Editing a minibinder against a Desulfovibrio antidote protein

The target was the putative addiction module antidote protein from Desulfovibrio sp. An276.

Target sequence: MCKVMKQLAVLDMADLLENEEIMAGYLSEIVATGDSDLVLSAICDIVRAKGMAAIASEAGLSREALDAALSPGAPPDLALVLQLLRAFGLKLLVAPA

Starting binder sequence: PPPPSRISQEELEELLDIALEQLEEASESGDEEDFRAVRRAMFLLLVLAKHKPGLSPEAREMIEELMERYRAAREAMAAR

Predicted complex (target, then binder):
């Protein structure tokens, strides 16, 4: 269910997320926007890059539950986001603007 | 050796050009999903460019143009 860019059929963000350093930079830039829908879309990109089944297993979720929780219209879930960051091997740091 | 982006300079420039075209299409449609897709591509390409040593002047100019045009398009859409 994680959406790929419709108009860029040859450009899947997941294919360009080459390593954890790029994933961290990508997600950091997007979190800074303050747009939660954009953040969830970026998380979906990373889930697809690392593998939906592997991430679901790391997070202790079924694949179906993870897919539903990341679907458009799902209620925001900070606990899930924190679980996914941990499963990605990323840590959350805050800095002044 | 540093962990460089595997994307070639030519591929980066091509993807930036595609992103500029997609921004124009999003501006015409007004579809928020299209804008979000362009925005994610913009940030990913900027991050990839930061990890690409020897960024050509053309690619740098395309990144700056993409950022400016995105900002202008969002301001036009945000007019209330």
């Amino acid at each position: 269910m994680c959406k790929v860019m419709k108009q860029l059929a040859v450009l899947d963000m997941a294919d360009l997320l080459e390593n954890e350093e790029i994933m961290a930079g990508y997600l950091s830039e997007i979190v800074a926007t303050g747009d939660s829908d954009l953040v969830l879309s970026a998380i979906c990109d990373i889930v697809r890059a690392k593998g939906m089944a592997a991430i679901a297993s790391e997070a202790g979720l079924s694949r179906e539950a993870l897919d539903a929780a990341l679907s458009p219209g799902a209620p925001p879930d900070l606990a899930l986001v924190l679980q996914l960051l941990r499963a990605f091997g990323l840590k959350l740091l805050v800095a002044p603007a | 050796p540093p962990p460089p982006s595997r994307i070639s300079q030519e591929e980066l420039e091509e993807l930036l050009d595609i992103a500029l075209e997609q921004l124009e299409e999003a501006s015409e449609s007004g579809d928020e999903e299209d804008f979000r897709a362009v925005r994610r591509a913009m940030f990913l390409l900027l991050v990839l460019a930061k990890h690409k040593p020897g960024l050509s002047p053309e690619a740098r100019e395309m990144i700056e143009e993409l950022m400016e045009r995105y900002r202008a398009a969002r301001e036009a859409m945000a007019a209330r």

All structures here were modeled, and every binding outcome is a prediction drawn from those models, not a measurement.

The first variant put valine in place of Ala37 and histidine in place of Ala41, both in the binder's second helix. Both alanines had grazed the target's Met13, and Ala41 also its Leu11. This form was predicted to grip the target less tightly than the starting design, which remained the current lead. His41 packed against Met13, but Val37 found no steady partner and the binder's Arg40 lost the target's Ile30, so the added bulk may have disturbed nearby packing.

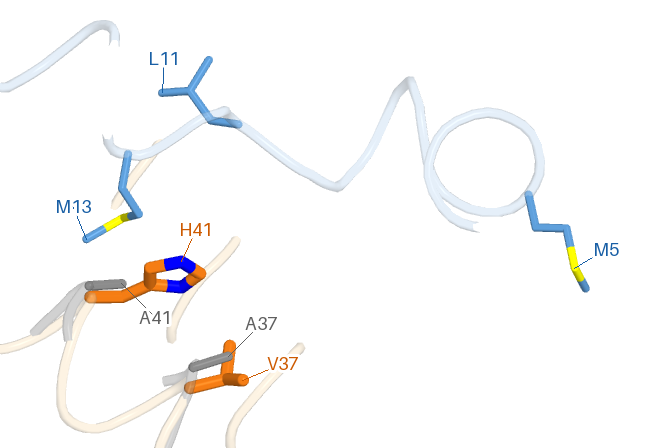
Valine in place of Ala37 and histidine in place of Ala41 near the target's Met5, Leu11 and Met13, with old side chains gray, new ones orange and target residues blue. The close-ups each come from a single predicted structure, whose polar contacts are dashed; the text follows the consensus of the predictions, so the two can differ.

Next came leucine in place of Gln22 and asparagine in place of Arg40. Gln22, in the first helix, had rested on the target's Leu8. Arg40 had lain against the target's Met13, Tyr26, Ile30, Leu38 and Ser41 and formed a salt bridge with Asp45, despite the like charge of nearby Arg48. Predicted binding worsened greatly. The binder docked differently, with Leu22 on the target's Met1 and Met5 and Asn40 hydrogen-bonded to the Leu8 backbone. Asparagine probably lacked the reach and charge to replace arginine.

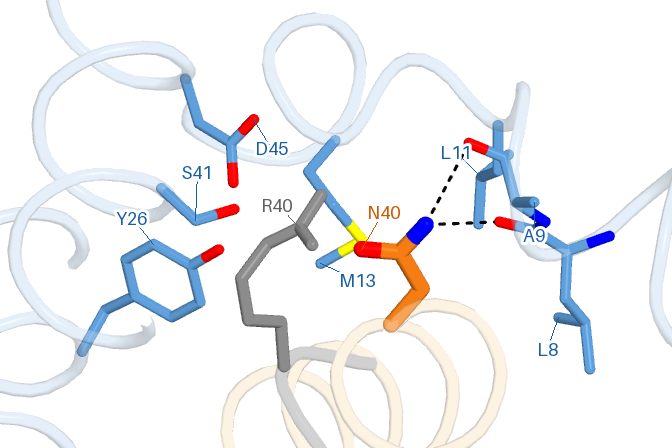
Asparagine in place of Arg40, with the target's Leu8, Met13, Tyr26, Ser41 and Asp45.

Another variant carried glutamate in place of Gln22, the Leu8 neighbor, and asparagine in place of Glu33, which had no steady target contact. The target was expected to be bound worse than by the current lead. Glu22 packed along the target's Lys6 to Leu8 and hydrogen-bonded to the backbone there, while Asn33 stayed free. The binder's Arg40 again lost Ile30, which may have outweighed those gains.

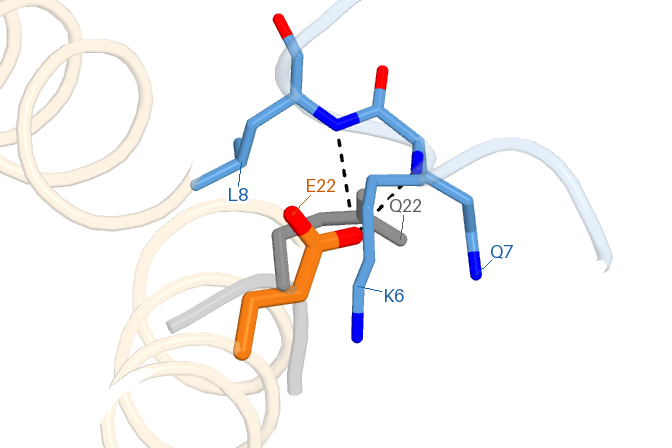
Glutamate in place of Gln22, with the target's Lys6, Gln7 and Leu8.

Threonine in place of Glu25, a first-helix residue without a steady partner, was paired with tryptophan in place of Arg40, which had bridged to the target's Asp45. The edits left the modeled hold far looser. No reliable docking emerged, so new contacts could not be assigned. A rigid, uncharged ring was plausibly a poor substitute for the flexible arginine.

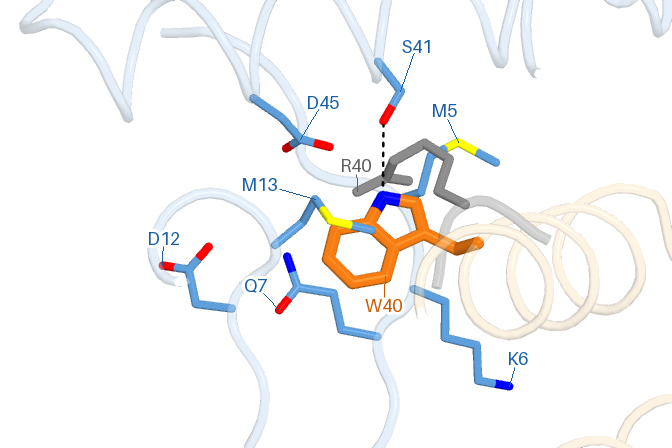
Tryptophan in place of Arg40, with target residues including Met13, Ser41 and Asp45.

Lysine in place of Ser5 came with glutamine in place of Arg36. Ser5, in the opening loop, had hydrogen-bonded to the target's Glu18, and Arg36 had leaned on its Asp37 and Leu38. Versus the current lead, this was probably the weaker binder. Gln36 kept Leu38 and hydrogen-bonded to Asp35, but Lys5 only brushed Glu18, and the binder's Arg40 lost Tyr26 and Ile30. Either loss could have contributed.

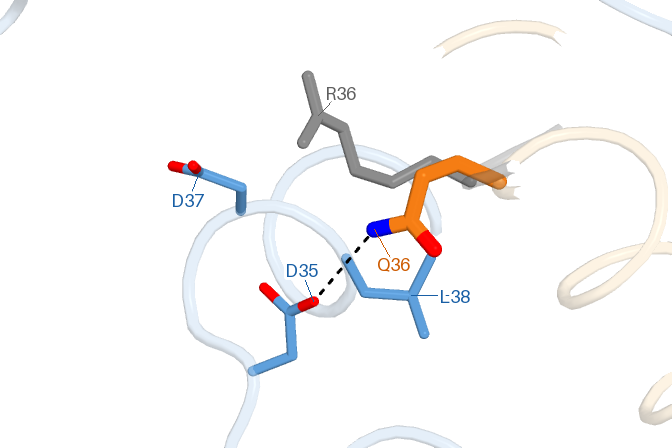
Glutamine in place of Arg36, with the target's Asp35, Asp37 and Leu38.

The next edits were methionine in place of Val38, which had no steady contact, and serine in place of Arg40, with its broad packing and salt bridge. This form was computed to grip far less tightly. The binder shifted, and although Met38 reached the target's Leu8, Ser40 merely skimmed Met13, Tyr26 and Leu38. Small, polar and aromatic replacements had all accompanied large losses, suggesting that position 40 needed both length and positive charge.

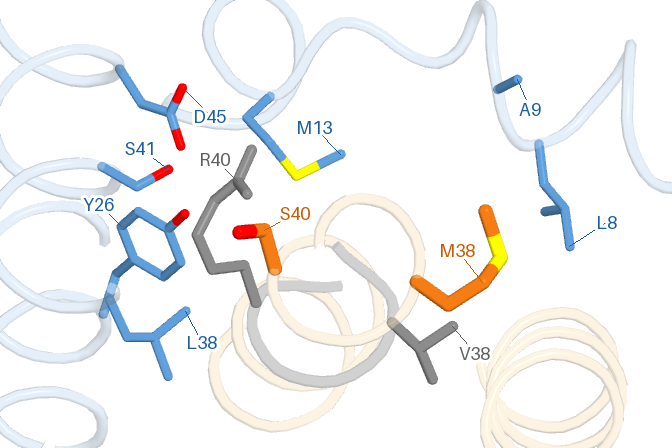
Serine in place of Arg40 and methionine in place of Val38, with the target's Leu8, Met13, Tyr26, Leu38 and Asp45.

Methionine in place of Phe43 and tryptophan in place of Leu44 altered the middle of the second helix. Phe43 had covered the target's Glu29, Ile30 and Thr33, and Leu44 had nestled among its Met13, Leu16, Leu17 and Tyr26. Binding worsened sharply in the prediction. The binder took a different position, with Met43 on the target's Tyr26, Ser41 and Ala42 and Trp44 on its Leu11, Asp12 and Met13. Tryptophan was probably too large for the leucine's hydrophobic pocket.

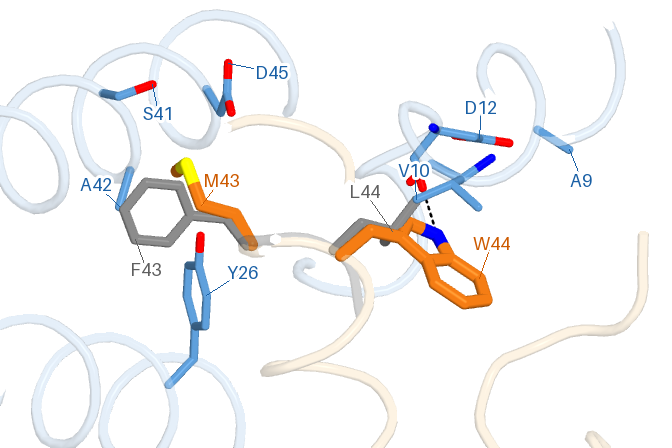
Tryptophan in place of Leu44 and methionine in place of Phe43, with the old binder laid onto the new pose near the target's Asp12, Tyr26, Ser41 and Ala42.

Lysine in place of Arg36, which had touched the target's Asp37 and Leu38, was combined with tyrosine in place of the pocket residue Leu44. The target was predicted to be bound much worse. Lys36 formed a salt bridge with Asp37. Tyr44 touched Met13, Leu16 and Ile22 but not Leu17 or Tyr26, and the binder's Leu48 lost Leu16 and Ile22. Once more, an aromatic ring seemed to fit poorly where leucine had sat.

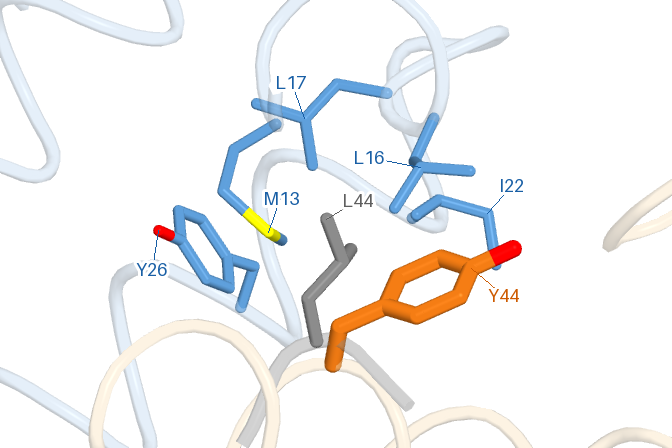
Tyrosine in place of Leu44, with the target's Met13, Leu16, Leu17, Ile22 and Tyr26.

Then came leucine in place of Asp34, which had no steady partner, and valine in place of Ala37, which had grazed the target's Met13. These edits left the predicted hold tighter, and both were carried into a new current lead. Val37 packed on the target's Lys6, Gln7 and Leu8, while Leu34 lightly met Lys6 and Leu8. The binder's Arg36 also gained a salt bridge with the target's Asp35. The two nonpolar side chains may have given the target's N-terminal stretch a surface to rest on, enough to offset Arg40 losing Ile30.

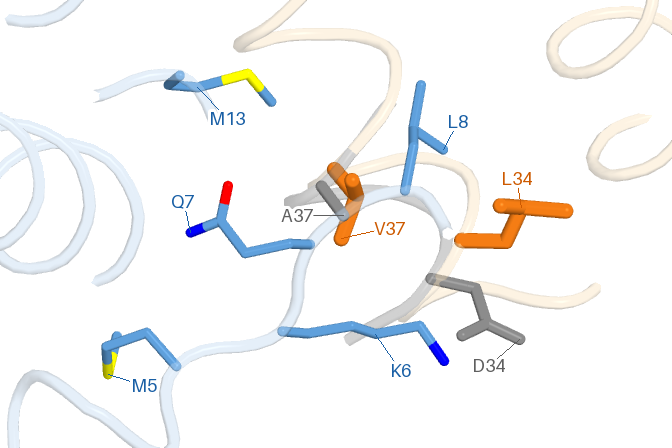
Leucine in place of Asp34 and valine in place of Ala37, with the target's Lys6, Gln7, Leu8 and Met13.

Alanine in place of Val37, which had packed on the target's Lys6 to Leu8, came with alanine in place of Pro53, a loop residue without target contacts. This was probably a weaker binder than the current lead. Ala37 kept Lys6 and Gln7 but lost Leu8, and the binder's Ala41 traded Met13 for Leu8. That supported a role for valine's extra bulk, although losing the rigid proline could also have mattered.

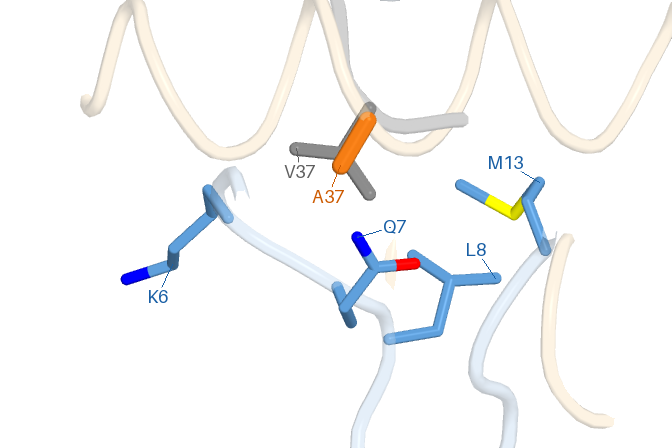
Alanine in place of Val37, with the target's Lys6, Gln7, Leu8 and Met13.

Tyrosine in place of Leu34 and leucine in place of Val37 enlarged both residues facing the target's Lys6 and Leu8. This form was modeled as gripping much less tightly. Both new side chains lay on the target's Ala9 instead, and the binder's Leu15 lost the target's Leu16. The larger pair apparently displaced the N-terminal stretch.

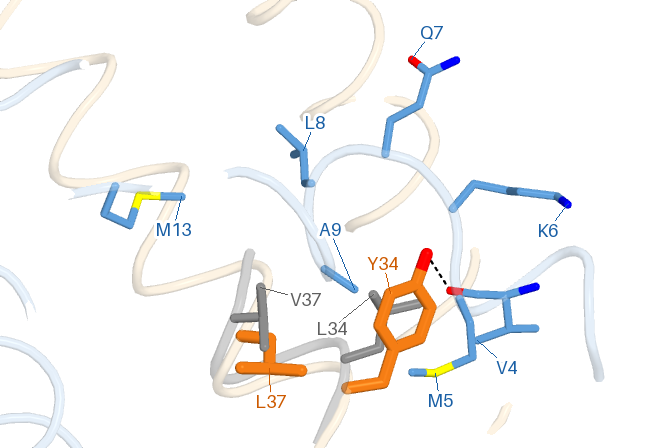
Tyrosine in place of Leu34 and leucine in place of Val37, with the target's Val4 through Ala9 and Met13.

Serine in place of Pro1 and alanine in place of Ser8 changed the binder's opening loop, where neither residue had steadily touched the target. Predicted binding improved, and both edits joined the current lead. Neither new residue made a steady contact, so the interface did not explain the gain.

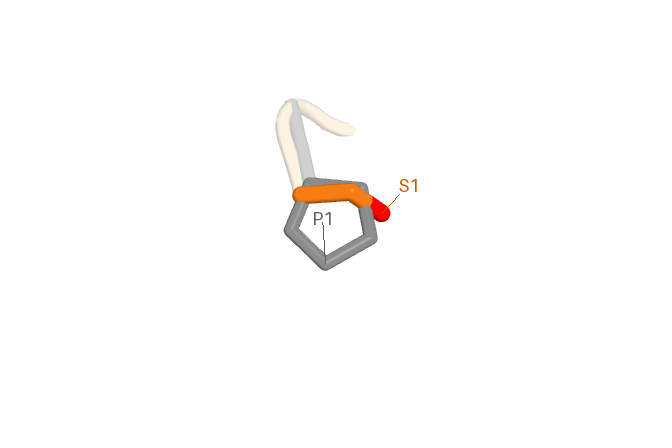
Serine in place of Pro1, with no target residue close enough to be drawn.

Arginine in place of Glu28, a first-helix residue without target contacts, accompanied histidine in place of Ala41, which now packed on the target's Met13. The target was expected to be bound worse than by the current lead. Arg28 stayed free, while His41 touched the target's Leu8, Leu11 and Met13. A bulky polar ring may have suited those greasy neighbors less well than alanine, despite touching more of them.

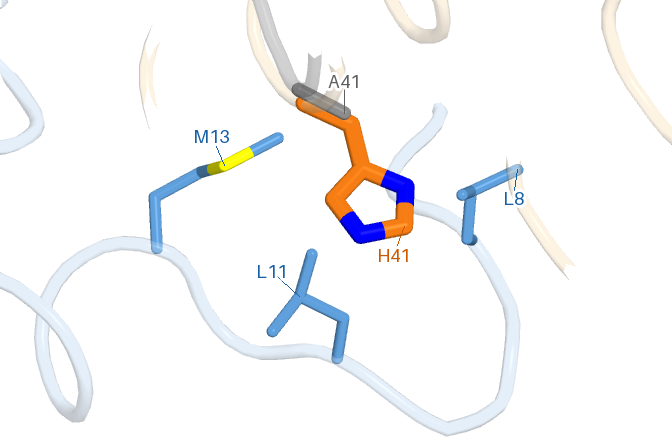
Histidine in place of Ala41, with the target's Leu8, Leu11 and Met13.

Arginine in place of Glu11, which had skimmed the target's Leu16 from the first helix, came with leucine in place of Ile63, a third-helix residue with no steady contact. The edits left the computed hold looser. Neither new residue engaged the target. The binder's Pro3 lost the target's Asn19 and its Leu48 lost Glu18, but other contacts formed, leaving the cause unclear.

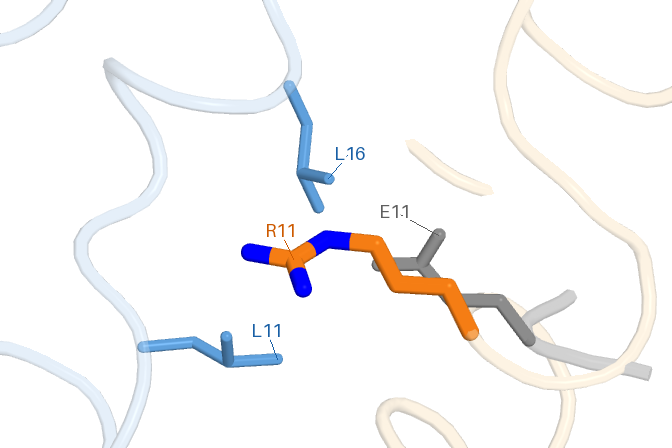
Arginine in place of Glu11, with the target's Leu11 and Leu16.

Valine in place of the binder's Leu16, which had no steady target contact, was tried with histidine in place of Ala41, beside the target's Met13. This variant was probably a far weaker binder. His41 packed on the target's Leu11 and Met13, while the binder's opening loop lost contacts with Glu18, Asn19 and Glu21. Val16 made no contact, but valine favors helices less than leucine and may have unsettled the first helix.

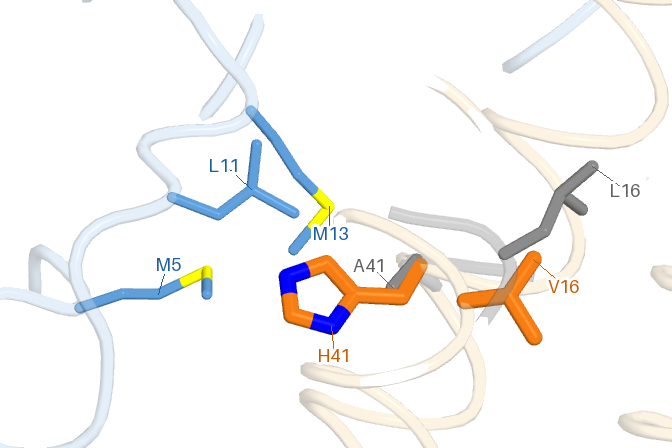
Histidine in place of Ala41 and valine in place of the binder's Leu16, with the target's Met5, Leu11 and Met13.

Histidine in place of Ala41, the Met13 neighbor, was also paired with glutamate in place of Leu46, a second-helix residue without a steady partner. This form was predicted to grip far less tightly. His41 again met the target's Leu11 and Met13, and Glu46 sat near its Glu29, where like charges probably repelled. The binder's Arg39 also lost its salt bridge with the target's Asp35. Every variant containing His41 had fared worse, though none tested it alone.

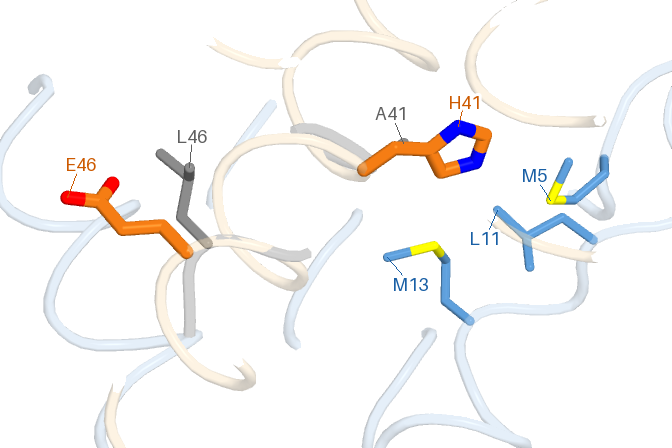
Histidine in place of Ala41 and glutamate in place of Leu46, with the target's Met5, Leu11 and Met13.

Tryptophan in place of Pro4 came with lysine in place of His51. Pro4 had brushed the target's Glu18 and Asn19, and His51, late in the second helix, had rested on its Ile22. Modeled binding worsened greatly. Trp4 packed on the target's Leu11, Asp15 and Leu16, and Lys51 formed a salt bridge with Glu21. However, the binder shifted, and its Pro2, Pro3 and Arg6 lost contacts with Glu21, Asn19 and Glu18, respectively. The new interactions apparently did not repay that rearrangement.

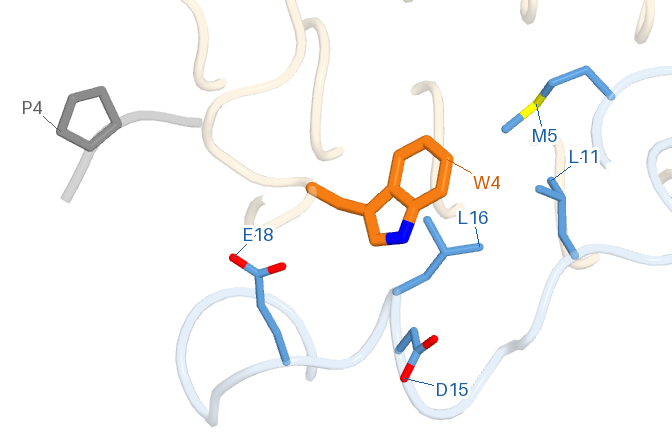
Tryptophan in place of Pro4, with the old binder laid onto the new pose near the target's Leu11, Asp15, Leu16 and Glu18.

The best design overall carried serine in place of Pro1, alanine in place of Ser8, leucine in place of Asp34 and valine in place of Ala37. It was predicted to bind better than the starting design, with a confidently modeled interface.

Final binder sequence: SPPPSRIAQEELEELLDIALEQLEEASESGDEELFRVVRRAMFLLLVLAKHKPGLSPEAREMIEELMERYRAAREAMAAR

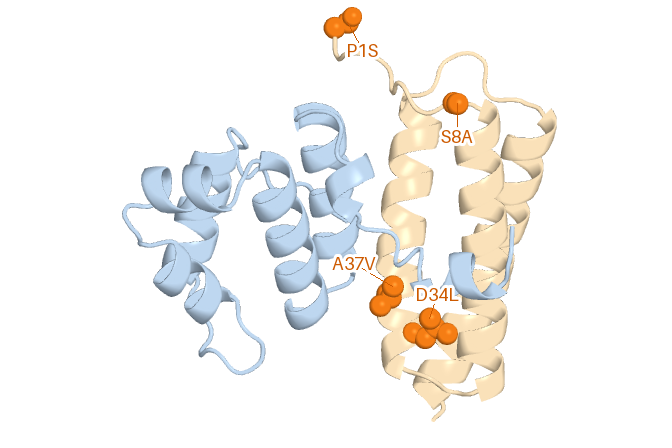
The whole final complex, with the target pale blue, the binder pale orange and the side chains that differ from the start as orange spheres.

The predictions favored a binder whose second helix carried the interface. Position 40 suited arginine, long enough to lie across the target's Met13, Tyr26 and Leu38 and pair with Asp45. Position 44 suited leucine, in the pocket formed by the target's Met13, Leu16, Leu17 and Tyr26. Around them, the binder's Phe43 covered the target's Glu29, Ile30 and Thr33, its Val47, Leu48 and His51 gathered on Ile22, and its Arg39 paired with Asp35. The opening loop held the target's Glu18 through hydrogen bonds from Ser5 and Arg6.

At the binder's edge, the models preferred modest nonpolar side chains: leucine at 34, valine at 37 and alanine at 41, although the first two showed no steady contacts in the final model. Since edits always came in pairs, these single-position preferences remained inferences. The predictions argued against replacing Arg40, putting aromatic rings at 44, adding further bulk at 34, 37 or 41, placing a negative charge near the target's Glu29, and gaining new contacts at the cost of the established docking.